Substitutions in a minibinder against universal stress protein MJ0531

The target is universal stress protein MJ0531 from Parachlamydia acanthamoebae.

Target sequence: MIKKILVAYDGEQSHSAFLFGLDMAKKFDAEIEILSIVRILEPPEDVETRDNLEKGKDHYEKFFKLLRHEARSHGLRIKTEIALGHPAEQIIHWAEKKKVDVIILGPQTKNTLGQWLLGSIPDRVVHHAPCTVIVVKPDHHKS

Starting binder, the first parent: NKELRAYYDALFEYIKEGAKDFYSEEDVEEIIEIMEDARENDFEEYAEFIKLYIRVIKRLEKENQ

Predicted structure:
């Protein structure tokens, strides 16, 4: 039984994953949470690093407001969370912490032949996640 | 680029008018404030938000035909 869905959201390119997650949450009457990660390349030891963290948080907070408006227009509510650290590690940690049933990830860049490639973040999550992982490919049939 | 900015500004006007059909006055004001803040401070963020919401508005218009 699917009761808790986690969507990893890193911006517009993750939007197909967000929409897929909303549809799944509606169909299963499940909780849905949107997780965004502000990347930490190294421990925050200076003012510039702290400013970048705050800008990253502000950016995702704006996105979350826009996503809430979108979800509400379809009668759905979402939960949102910002985590700090390495994306794959945070996604796996959050899924374990919240006992998430399904992780949904955004699309990856295609090669020059149009073939979908599994990047390092989705690859690591697929191999180490405690639950089902769905990687949502870009919509090839959008008008 | 002035031409690219003008393009996104035109899409922003479309969003402003379209959102009035689907959102409360308070929600429209918040959407506009978010996009205007991005427009003034971070063109990449502005473009990203505009691209998102033009699709949202167009989907809502289609669903309500």
């Amino acid at each position: 039984m699917i009761k808790k869905i986690l969507v990893a959201y890193d911006g517009e390119q993750s939007h197909s994953a967000f929409l897929f997650g909303l549809d799944m949450a509606k169909k299963f009457d499940a909780e849905i949470e949107i997780l965004s990660i502000v990347r930490i390349l190294e421990p925050p030891e200076d003012v510039e690093t702290r400013d970048n963290l705050e800008k990253g948080k502000d950016h995702y907070e704006k996105f979350f407001k826009l996503l809430r408006h979108e979800a509400r227009s379809h009668g759905l509510r979402i939960k949102t969370e910002i985590a700090l650290g390495h994306p794959a590690e945070q996604i796996i940690h959050w899924a374990e912490k919240k006992k998430v049933d399904v992780i949904i990830l955004g699309p990856q860049t295609k090669n020059t032949l149009g073939q979908w490639l599994l990047g390092s973040i989705p690859d690591r999550v697929v191999h180490h996640a405690p639950c089902t992982v769905i990687v949502v490919k870009p919509d090839h049939h959008k008008s | 680029n002035k031409e690219l900015r003008a393009y996104y500004d035109a899409l922003f006007e479309y969003i402003k008018e379209g959102a009035k059909d689907f959102y409360s006055e308070e929600d429209v004001e918040e959407i506009i404030e978010i996009m205007e803040d991005a427009r003034e401070n971070d063109f990449e963020e502005y473009a990203e938000f505009i691209k998102l919401y033009i699709r949202v508005i167009k989907r809502l218009e289609k669903e309500n035909q």

Every structure and outcome here is a computed view of the interface, and none is a laboratory measurement.

Mutant 1. Glu30→Asp/Phe49→Leu/Lys51→Arg. In the starting binder, Glu30 hydrogen-bonds to target His69, Phe49 lies against target His59, Lys62, Phe63 and Leu66, and Lys51 forms a salt bridge with target Glu12. In this mutant, predicted recognition of the target is better. Asp30 only grazes Lys65 and His69, Leu49 keeps Lys62 and Phe63, and Arg51 preserves the bridge. The smaller leucine may let the helices seat more closely, since binder Asp37 and Glu45 now pack on Lys62, but no substitution can be credited separately. This becomes the parent.

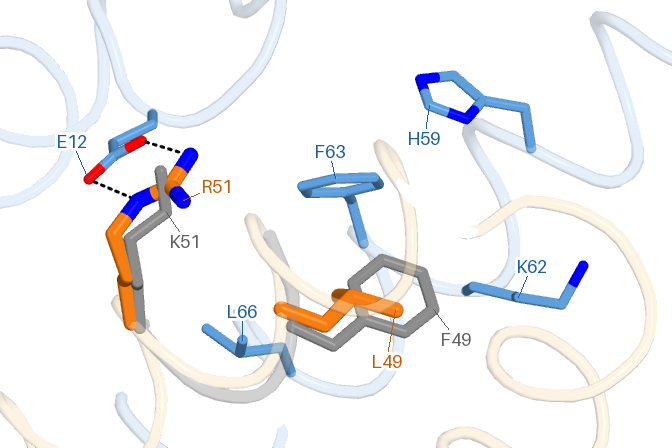
Phe49→Leu and Lys51→Arg near target Glu12, Lys62 and Phe63, with old side chains gray, new ones orange and target residues blue. Here and below, any dashes link polar atoms that lie close in one sampled model; the text goes by what most predictions agree on, which may be fewer bonds.

Mutant 2. Ile34→Val/Asp37→Arg/Arg51→Trp. Ile34 rests on target Lys62 and Lys65, while Asp37 pairs with Lys62 and Arg51 with target Glu12. The mutant's affinity is estimated to be far lower than the parent's. No reliable complex emerges. Arginine would place a positive charge beside Lys62 and tryptophan cannot neutralize Glu12, so broken ion pairs are a plausible cause. The parent stays.

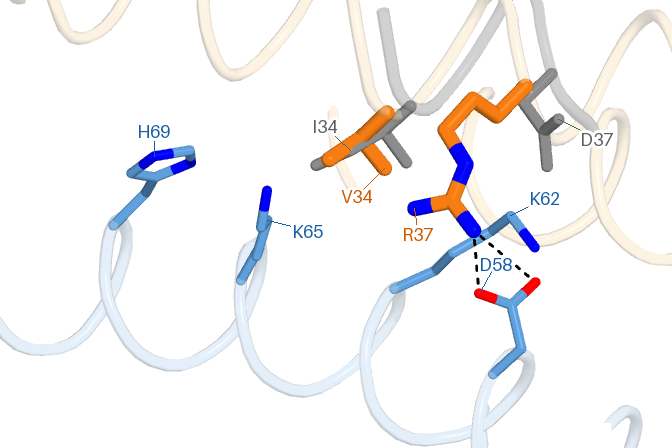
Asp37→Arg and Ile34→Val with target Asp58, Lys62, Lys65 and His69.

Mutant 3. Leu49→Val/Leu60→Arg. Leu49 contacts target Lys62 and Phe63, and Leu60 sits against target Ser73. With these substitutions in place, the target is predicted to be engaged far worse than by the parent. The binder's placement is uncertain. Valine may be too short to reach Phe63, and arginine brings charge to a spot that leucine simply covers; either could be responsible. Both are dropped.

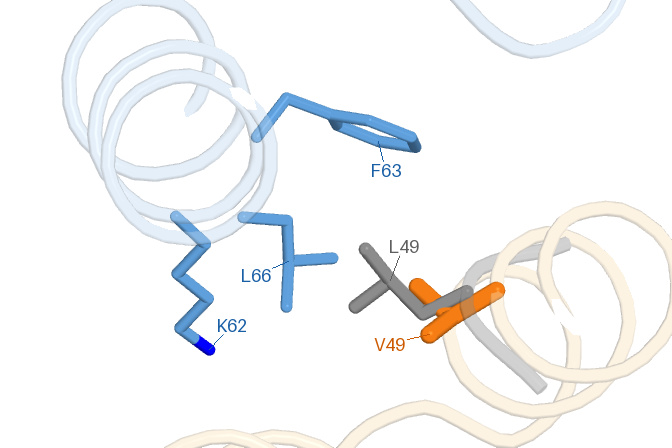
Leu49→Val with target Lys62, Phe63 and Leu66.

Mutant 4. Glu48→Lys/Leu60→Tyr. Glu48 packs against target Glu12 and Phe63 and hydrogen-bonds to the Glu12 backbone, despite the nearby like charge. Leu60 touches target Ser73. The prediction: a much worse binder, with no dependable docking arrangement. Lysine looks complementary to Glu12, but it cannot accept a hydrogen bond as a carboxylate does, which may matter more. The bulk of Tyr60 is another possible cause. The parent is unchanged.

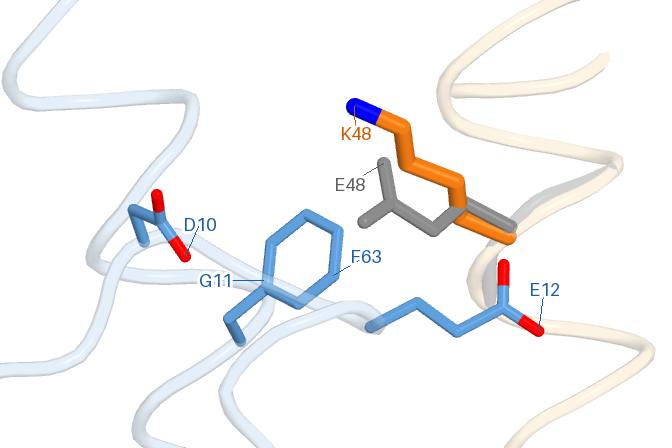
Glu48→Lys, superposed on the parent's pose, with target Asp10, Gly11, Glu12 and Phe63.

Mutant 5. Asp30→His/Tyr53→Leu/Arg55→Thr. Asp30 brushes target Lys65 and His69, Tyr53 packs on target Leu66 and hydrogen-bonds to His69, and Arg55 bridges to target Glu12. Modelled recognition of the target is poorer in this mutant. His30 gains packing on Lys65 and His69 and a hydrogen bond to the latter. Leu53, however, keeps only Leu66, Thr55 makes no lasting contact, and binder Leu52 slips off Glu12 and Leu66. These losses probably outweigh the gain, and the parent is retained.

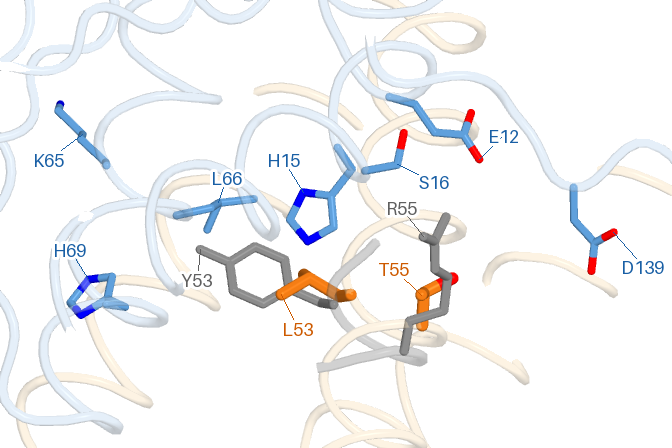
Tyr53→Leu and Arg55→Thr with target residues including Glu12, Leu66 and His69.

Mutant 6. Lys2→Glu/Glu45→Leu/Tyr53→Met. Lys2 has no regular contact with the target. Glu45 hydrogen-bonds to target His59 and pairs with target Lys62, and Tyr53 meets target Leu66 and His69. Affinity is estimated to fall below the parent's. Glu2 stays clear of the target, Leu45 packs on His59, Lys62 and Phe63, and Met53 touches only Leu66. Added nonpolar contact apparently does not repay the lost hydrogen bonds and salt bridge. The mutant is set aside.

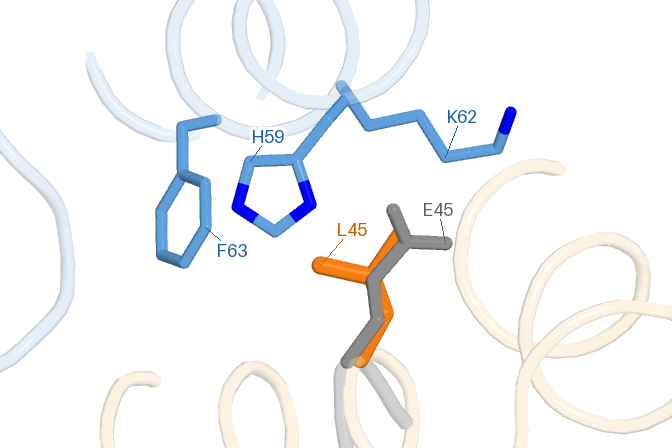
Glu45→Leu with target His59, Lys62 and Phe63.

Mutant 7. Leu60→His. Leu60, late in the binder's third helix, leans on target Ser73. With histidine in place, the target is expected to be engaged worse than by the parent. His60 only skims target Glu70 and Ser73, and farther along the interface binder Leu49 loses Lys62 while Leu52 loses Glu12 and Leu66. This lone substitution suggests that leucine's fit helps seat the whole helix, which may also bear on mutants 3 and 4. Leu60 stays.

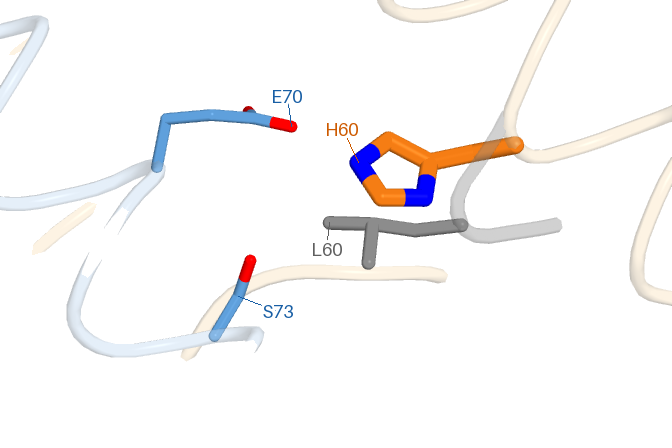
Leu60→His with target Glu70 and Ser73.

Mutant 8. Glu48→Arg/Tyr53→Leu. Glu48 holds the backbone of target Glu12 and touches target Phe63, while Tyr53 spans target Leu66 and His69. The computed result: a far worse binder, for which no trustworthy pose is found. Leu53 still allowed a defined complex in mutant 5, so suspicion falls on Arg48, which like lysine cannot replace a hydrogen-bond acceptor. Neither substitution is kept.

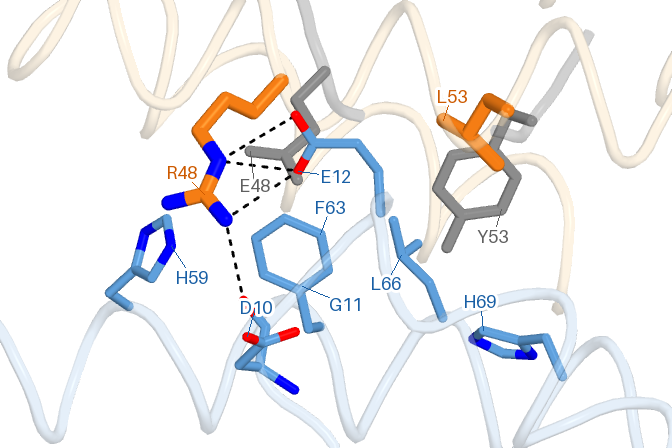
Glu48→Arg and Tyr53→Leu with target residues including Glu12, Phe63, Leu66 and His69.

Mutant 9. Tyr53→Asn/Glu63→Gln. Tyr53 covers target Leu66 and bonds to target His69, whereas binder Glu63 makes only glancing contact with target His74. Predicted recognition is much poorer, and the complex is ill defined. Asparagine can form hydrogen bonds but lacks the reach and nonpolar surface of tyrosine, making it the likelier cause, though Gln63 is not tested alone. The parent stands.

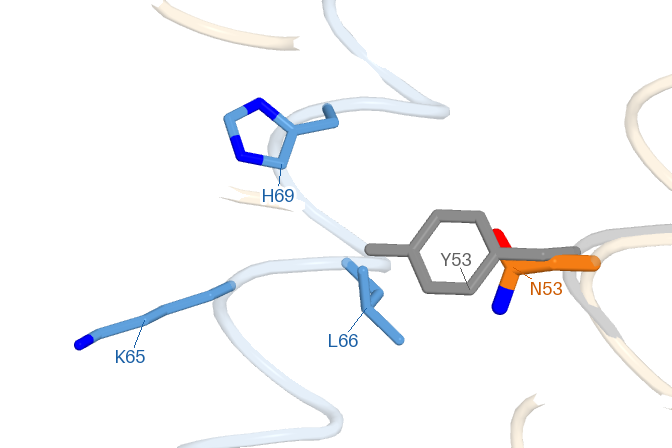
Tyr53→Asn with target Lys65, Leu66 and His69.

Mutant 10. Leu52→Val. Leu52 nestles among target Glu12, His15, Phe63 and Leu66. The mutant's affinity is estimated to be lower than the parent's, and its position on the target is unresolved. Valine is also hydrophobic, but it is shorter and branches next to the backbone, so it probably leaves this site underfilled. Leu52 is retained.

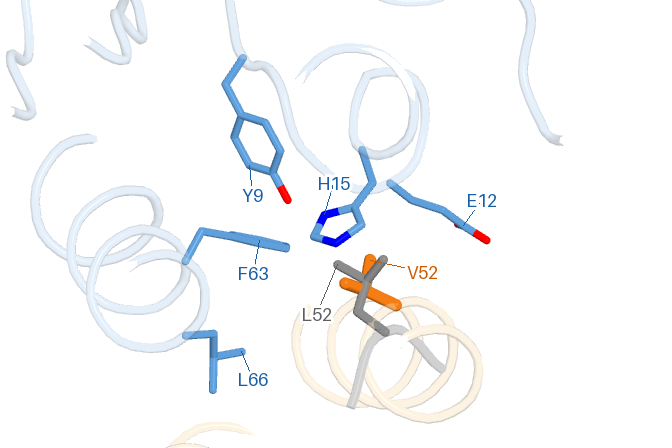
Leu52→Val with target Tyr9, Glu12, His15, Phe63 and Leu66.

Mutant 11. Ile31→Leu/Arg55→Glu/Leu60→Met. Ile31 packs against target His69, Arg55 pairs with target Glu12, and Leu60 contacts target Ser73. With these in place, modelled engagement is far worse than the parent's, and no convincing complex forms. Glu55 would turn attraction to Glu12 into repulsion, the most obvious explanation, although the two conservative swaps may contribute. The parent carries on.

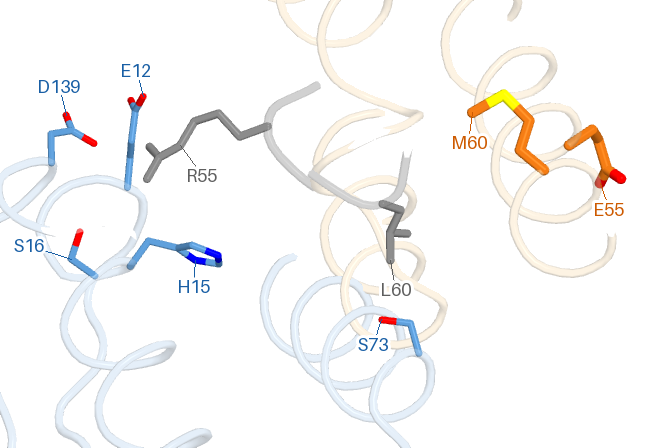
Arg55→Glu and Leu60→Met, superposed on the parent's pose, with target residues including Glu12 and Ser73.

Mutant 12. Ile34→Thr. Ile34, in the binder's second helix, lies across target Lys62 and Lys65. The prediction: a better binder. Thr34 keeps the Lys62 packing and hydrogen-bonds to Lys65, while binder Asp30 now packs on Lys65 and Ala38 on Lys62. A smaller, partly polar side chain seems to suit these lysines and let its neighbors approach them. This becomes the parent.

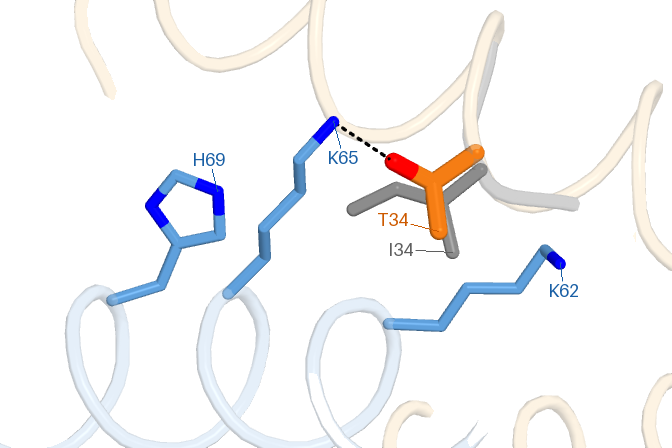
Ile34→Thr with target Lys62, Lys65 and His69.

Mutant 13. Asp30→His/Tyr53→Phe. In the new parent, Asp30 forms a salt bridge with target Lys65, and Tyr53 packs on target Leu66 and His69. Computed recognition is far poorer in this mutant, which has no reliable pose. Histidine gives up the negative charge facing Lys65, and phenylalanine removes the hydroxyl. Tyr53 shows no hydrogen bond in this parent, so the hydroxyl cannot simply be assumed responsible. Both substitutions are discarded.

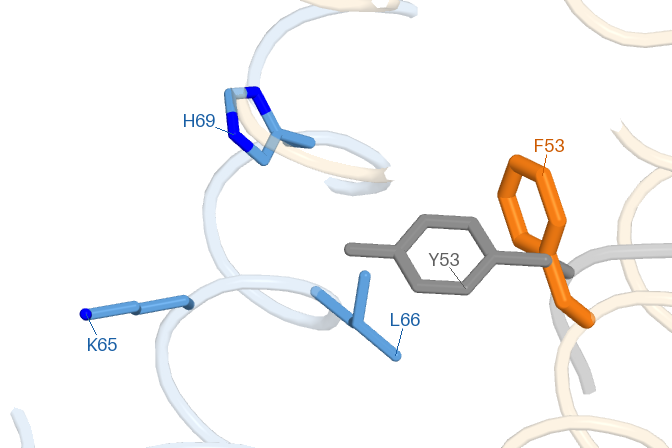
Tyr53→Phe with target Lys65, Leu66 and His69.

Mutant 14. Met35→Leu/Val56→Ala. Met35 makes no persistent target contact, and Val56 rests on target Glu70. Affinity is estimated to be far higher than the parent's. Leu35 also stays off the target, and Ala56 still touches Glu70. Binder Arg59 now reaches target Leu19, Tyr53 hydrogen-bonds to the backbone of target Leu66, and Asp30 packs on target His69, although Thr34 loses its bond to target Lys65. Alanine may let the third helix settle closer, while Leu35 could act through the binder's own fold; their effects are not separated. This becomes the parent.

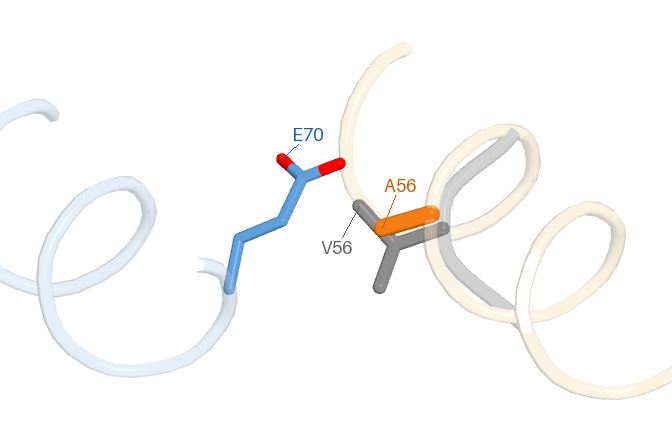
Val56→Ala with target Glu70.

Mutant 15. Lys16→Arg/Asn41→Asp/Tyr53→Met. Neither Lys16 nor Asn41 holds a target contact. Tyr53 packs on target Leu66 and hydrogen-bonds to its backbone and to target His69. With these substitutions, the target is predicted to be engaged far worse than by the parent. Arg16 remains uninvolved, and Met53 keeps only the packing. Asp41 pairs with target Lys62 but sits near the like charge of target Asp58, and binder Asp37 loses Lys62. The new bridge thus seems merely to displace an old one, while the tyrosine's bonds go unreplaced. The parent stays.

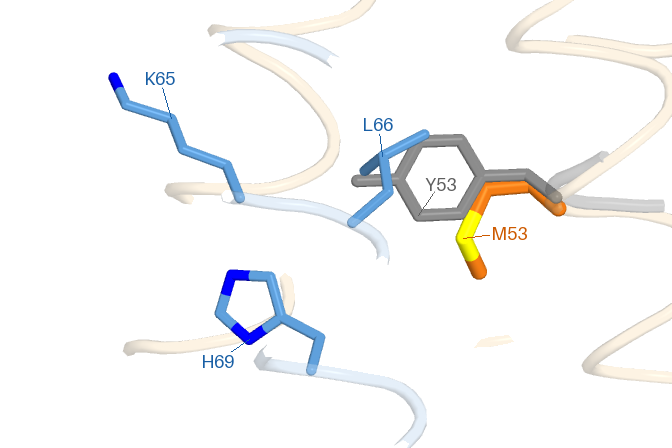
Tyr53→Met with target Lys65, Leu66 and His69.

Mutant 16. Gly18→Ala/Tyr53→Met. Gly18, in the first helix, has no steady partner on the target, and Tyr53 bonds to target His69 and the backbone of target Leu66. The modelled outcome: a worse binder. Ala18 adds no contact, Met53 again only packs on Leu66, and binder Asp30 loses its bridge to target Lys65. Methionine's lack of a hydroxyl is a likely reason, though an indirect effect of Ala18 is possible. Neither is carried forward.

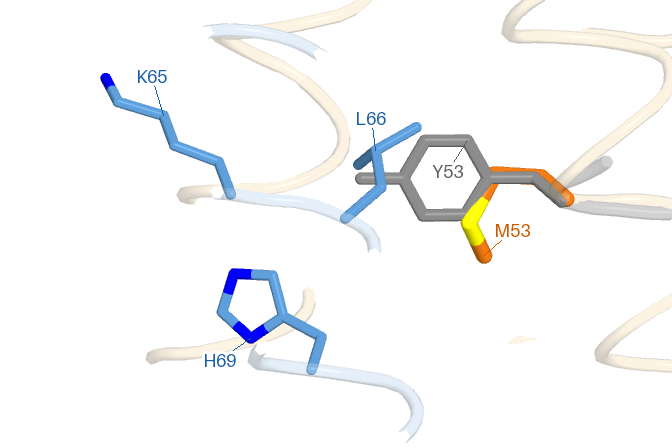
Tyr53→Met beside target Lys65, Leu66 and His69.

Mutant 17. Asp30→Gln/Asp37→Glu/Tyr53→Trp. Asp30 pairs with target Lys65 and bonds to target His69, Asp37 pairs with target Lys62, and Tyr53 bonds to His69 and the backbone of target Leu66. Predicted recognition is poorer in this mutant. Glu37 preserves its salt bridge, but Gln30, while still bonded to His69, only packs on Lys65. Trp53 covers Leu66 and His69 without hydrogen-bonding to either. The missing polar interactions probably explain the decline, and the parent is kept.

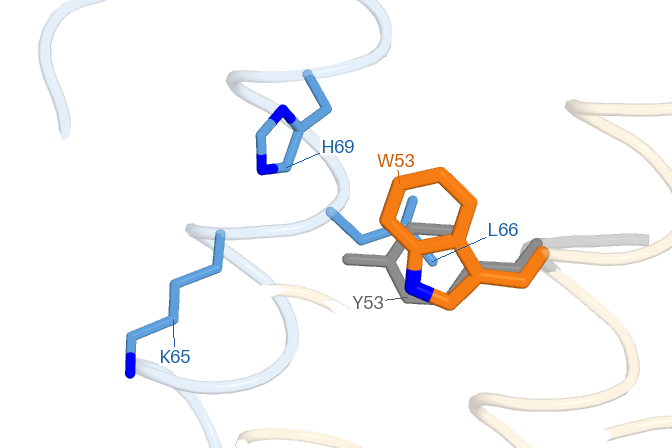
Tyr53→Trp with target Lys65, Leu66 and His69.

The best design overall is mutant 14, which carries Glu30→Asp/Ile34→Thr/Met35→Leu/Phe49→Leu/Lys51→Arg/Val56→Ala. It is predicted to bind far better than the starting design, and its interface is modelled with confidence.

Final sequence: NKELRAYYDALFEYIKEGAKDFYSEEDVEDIIETLEDARENDFEEYAELIRLYIRAIKRLEKENQ

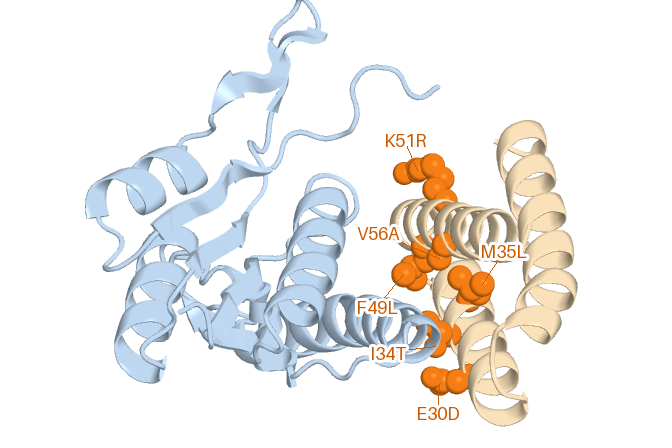
The final complex, with the target pale blue, the binder pale orange and side chains that differ from the start as orange spheres.

The predictions favor a binder whose second and third helices present a compact nonpolar center flanked by matched charges. Leu49 and Leu52 cover target Phe63, with Leu52 also reaching His15 and Leu66, and Leu60 rests on target Ser73. Tyrosine is preferred at binder position 53, where it combines packing on target Leu66 with hydrogen bonds to that residue's backbone and to His69. Every mutant replacing it fares worse, although each also carries other substitutions. Small side chains appear to help the fit: threonine at 34, tested alone, and alanine at 56, tested only with Leu35.

Around this center, the models favor acidic binder residues at 30, 37 and 45 facing target Lys65 and Lys62, and arginines at 51 and 55 facing target Glu12. In the final model, binder Asp27 also pairs with target Arg72, and Arg59 with target Glu70. Glu48 is the exception to charge matching, probably because of its bond to the Glu12 backbone. The predictions argue against shortening Leu52 or putting histidine at 60 and, less directly, against reversing the charges at 37, 48 and 55 or trading polar contacts for nonpolar packing alone.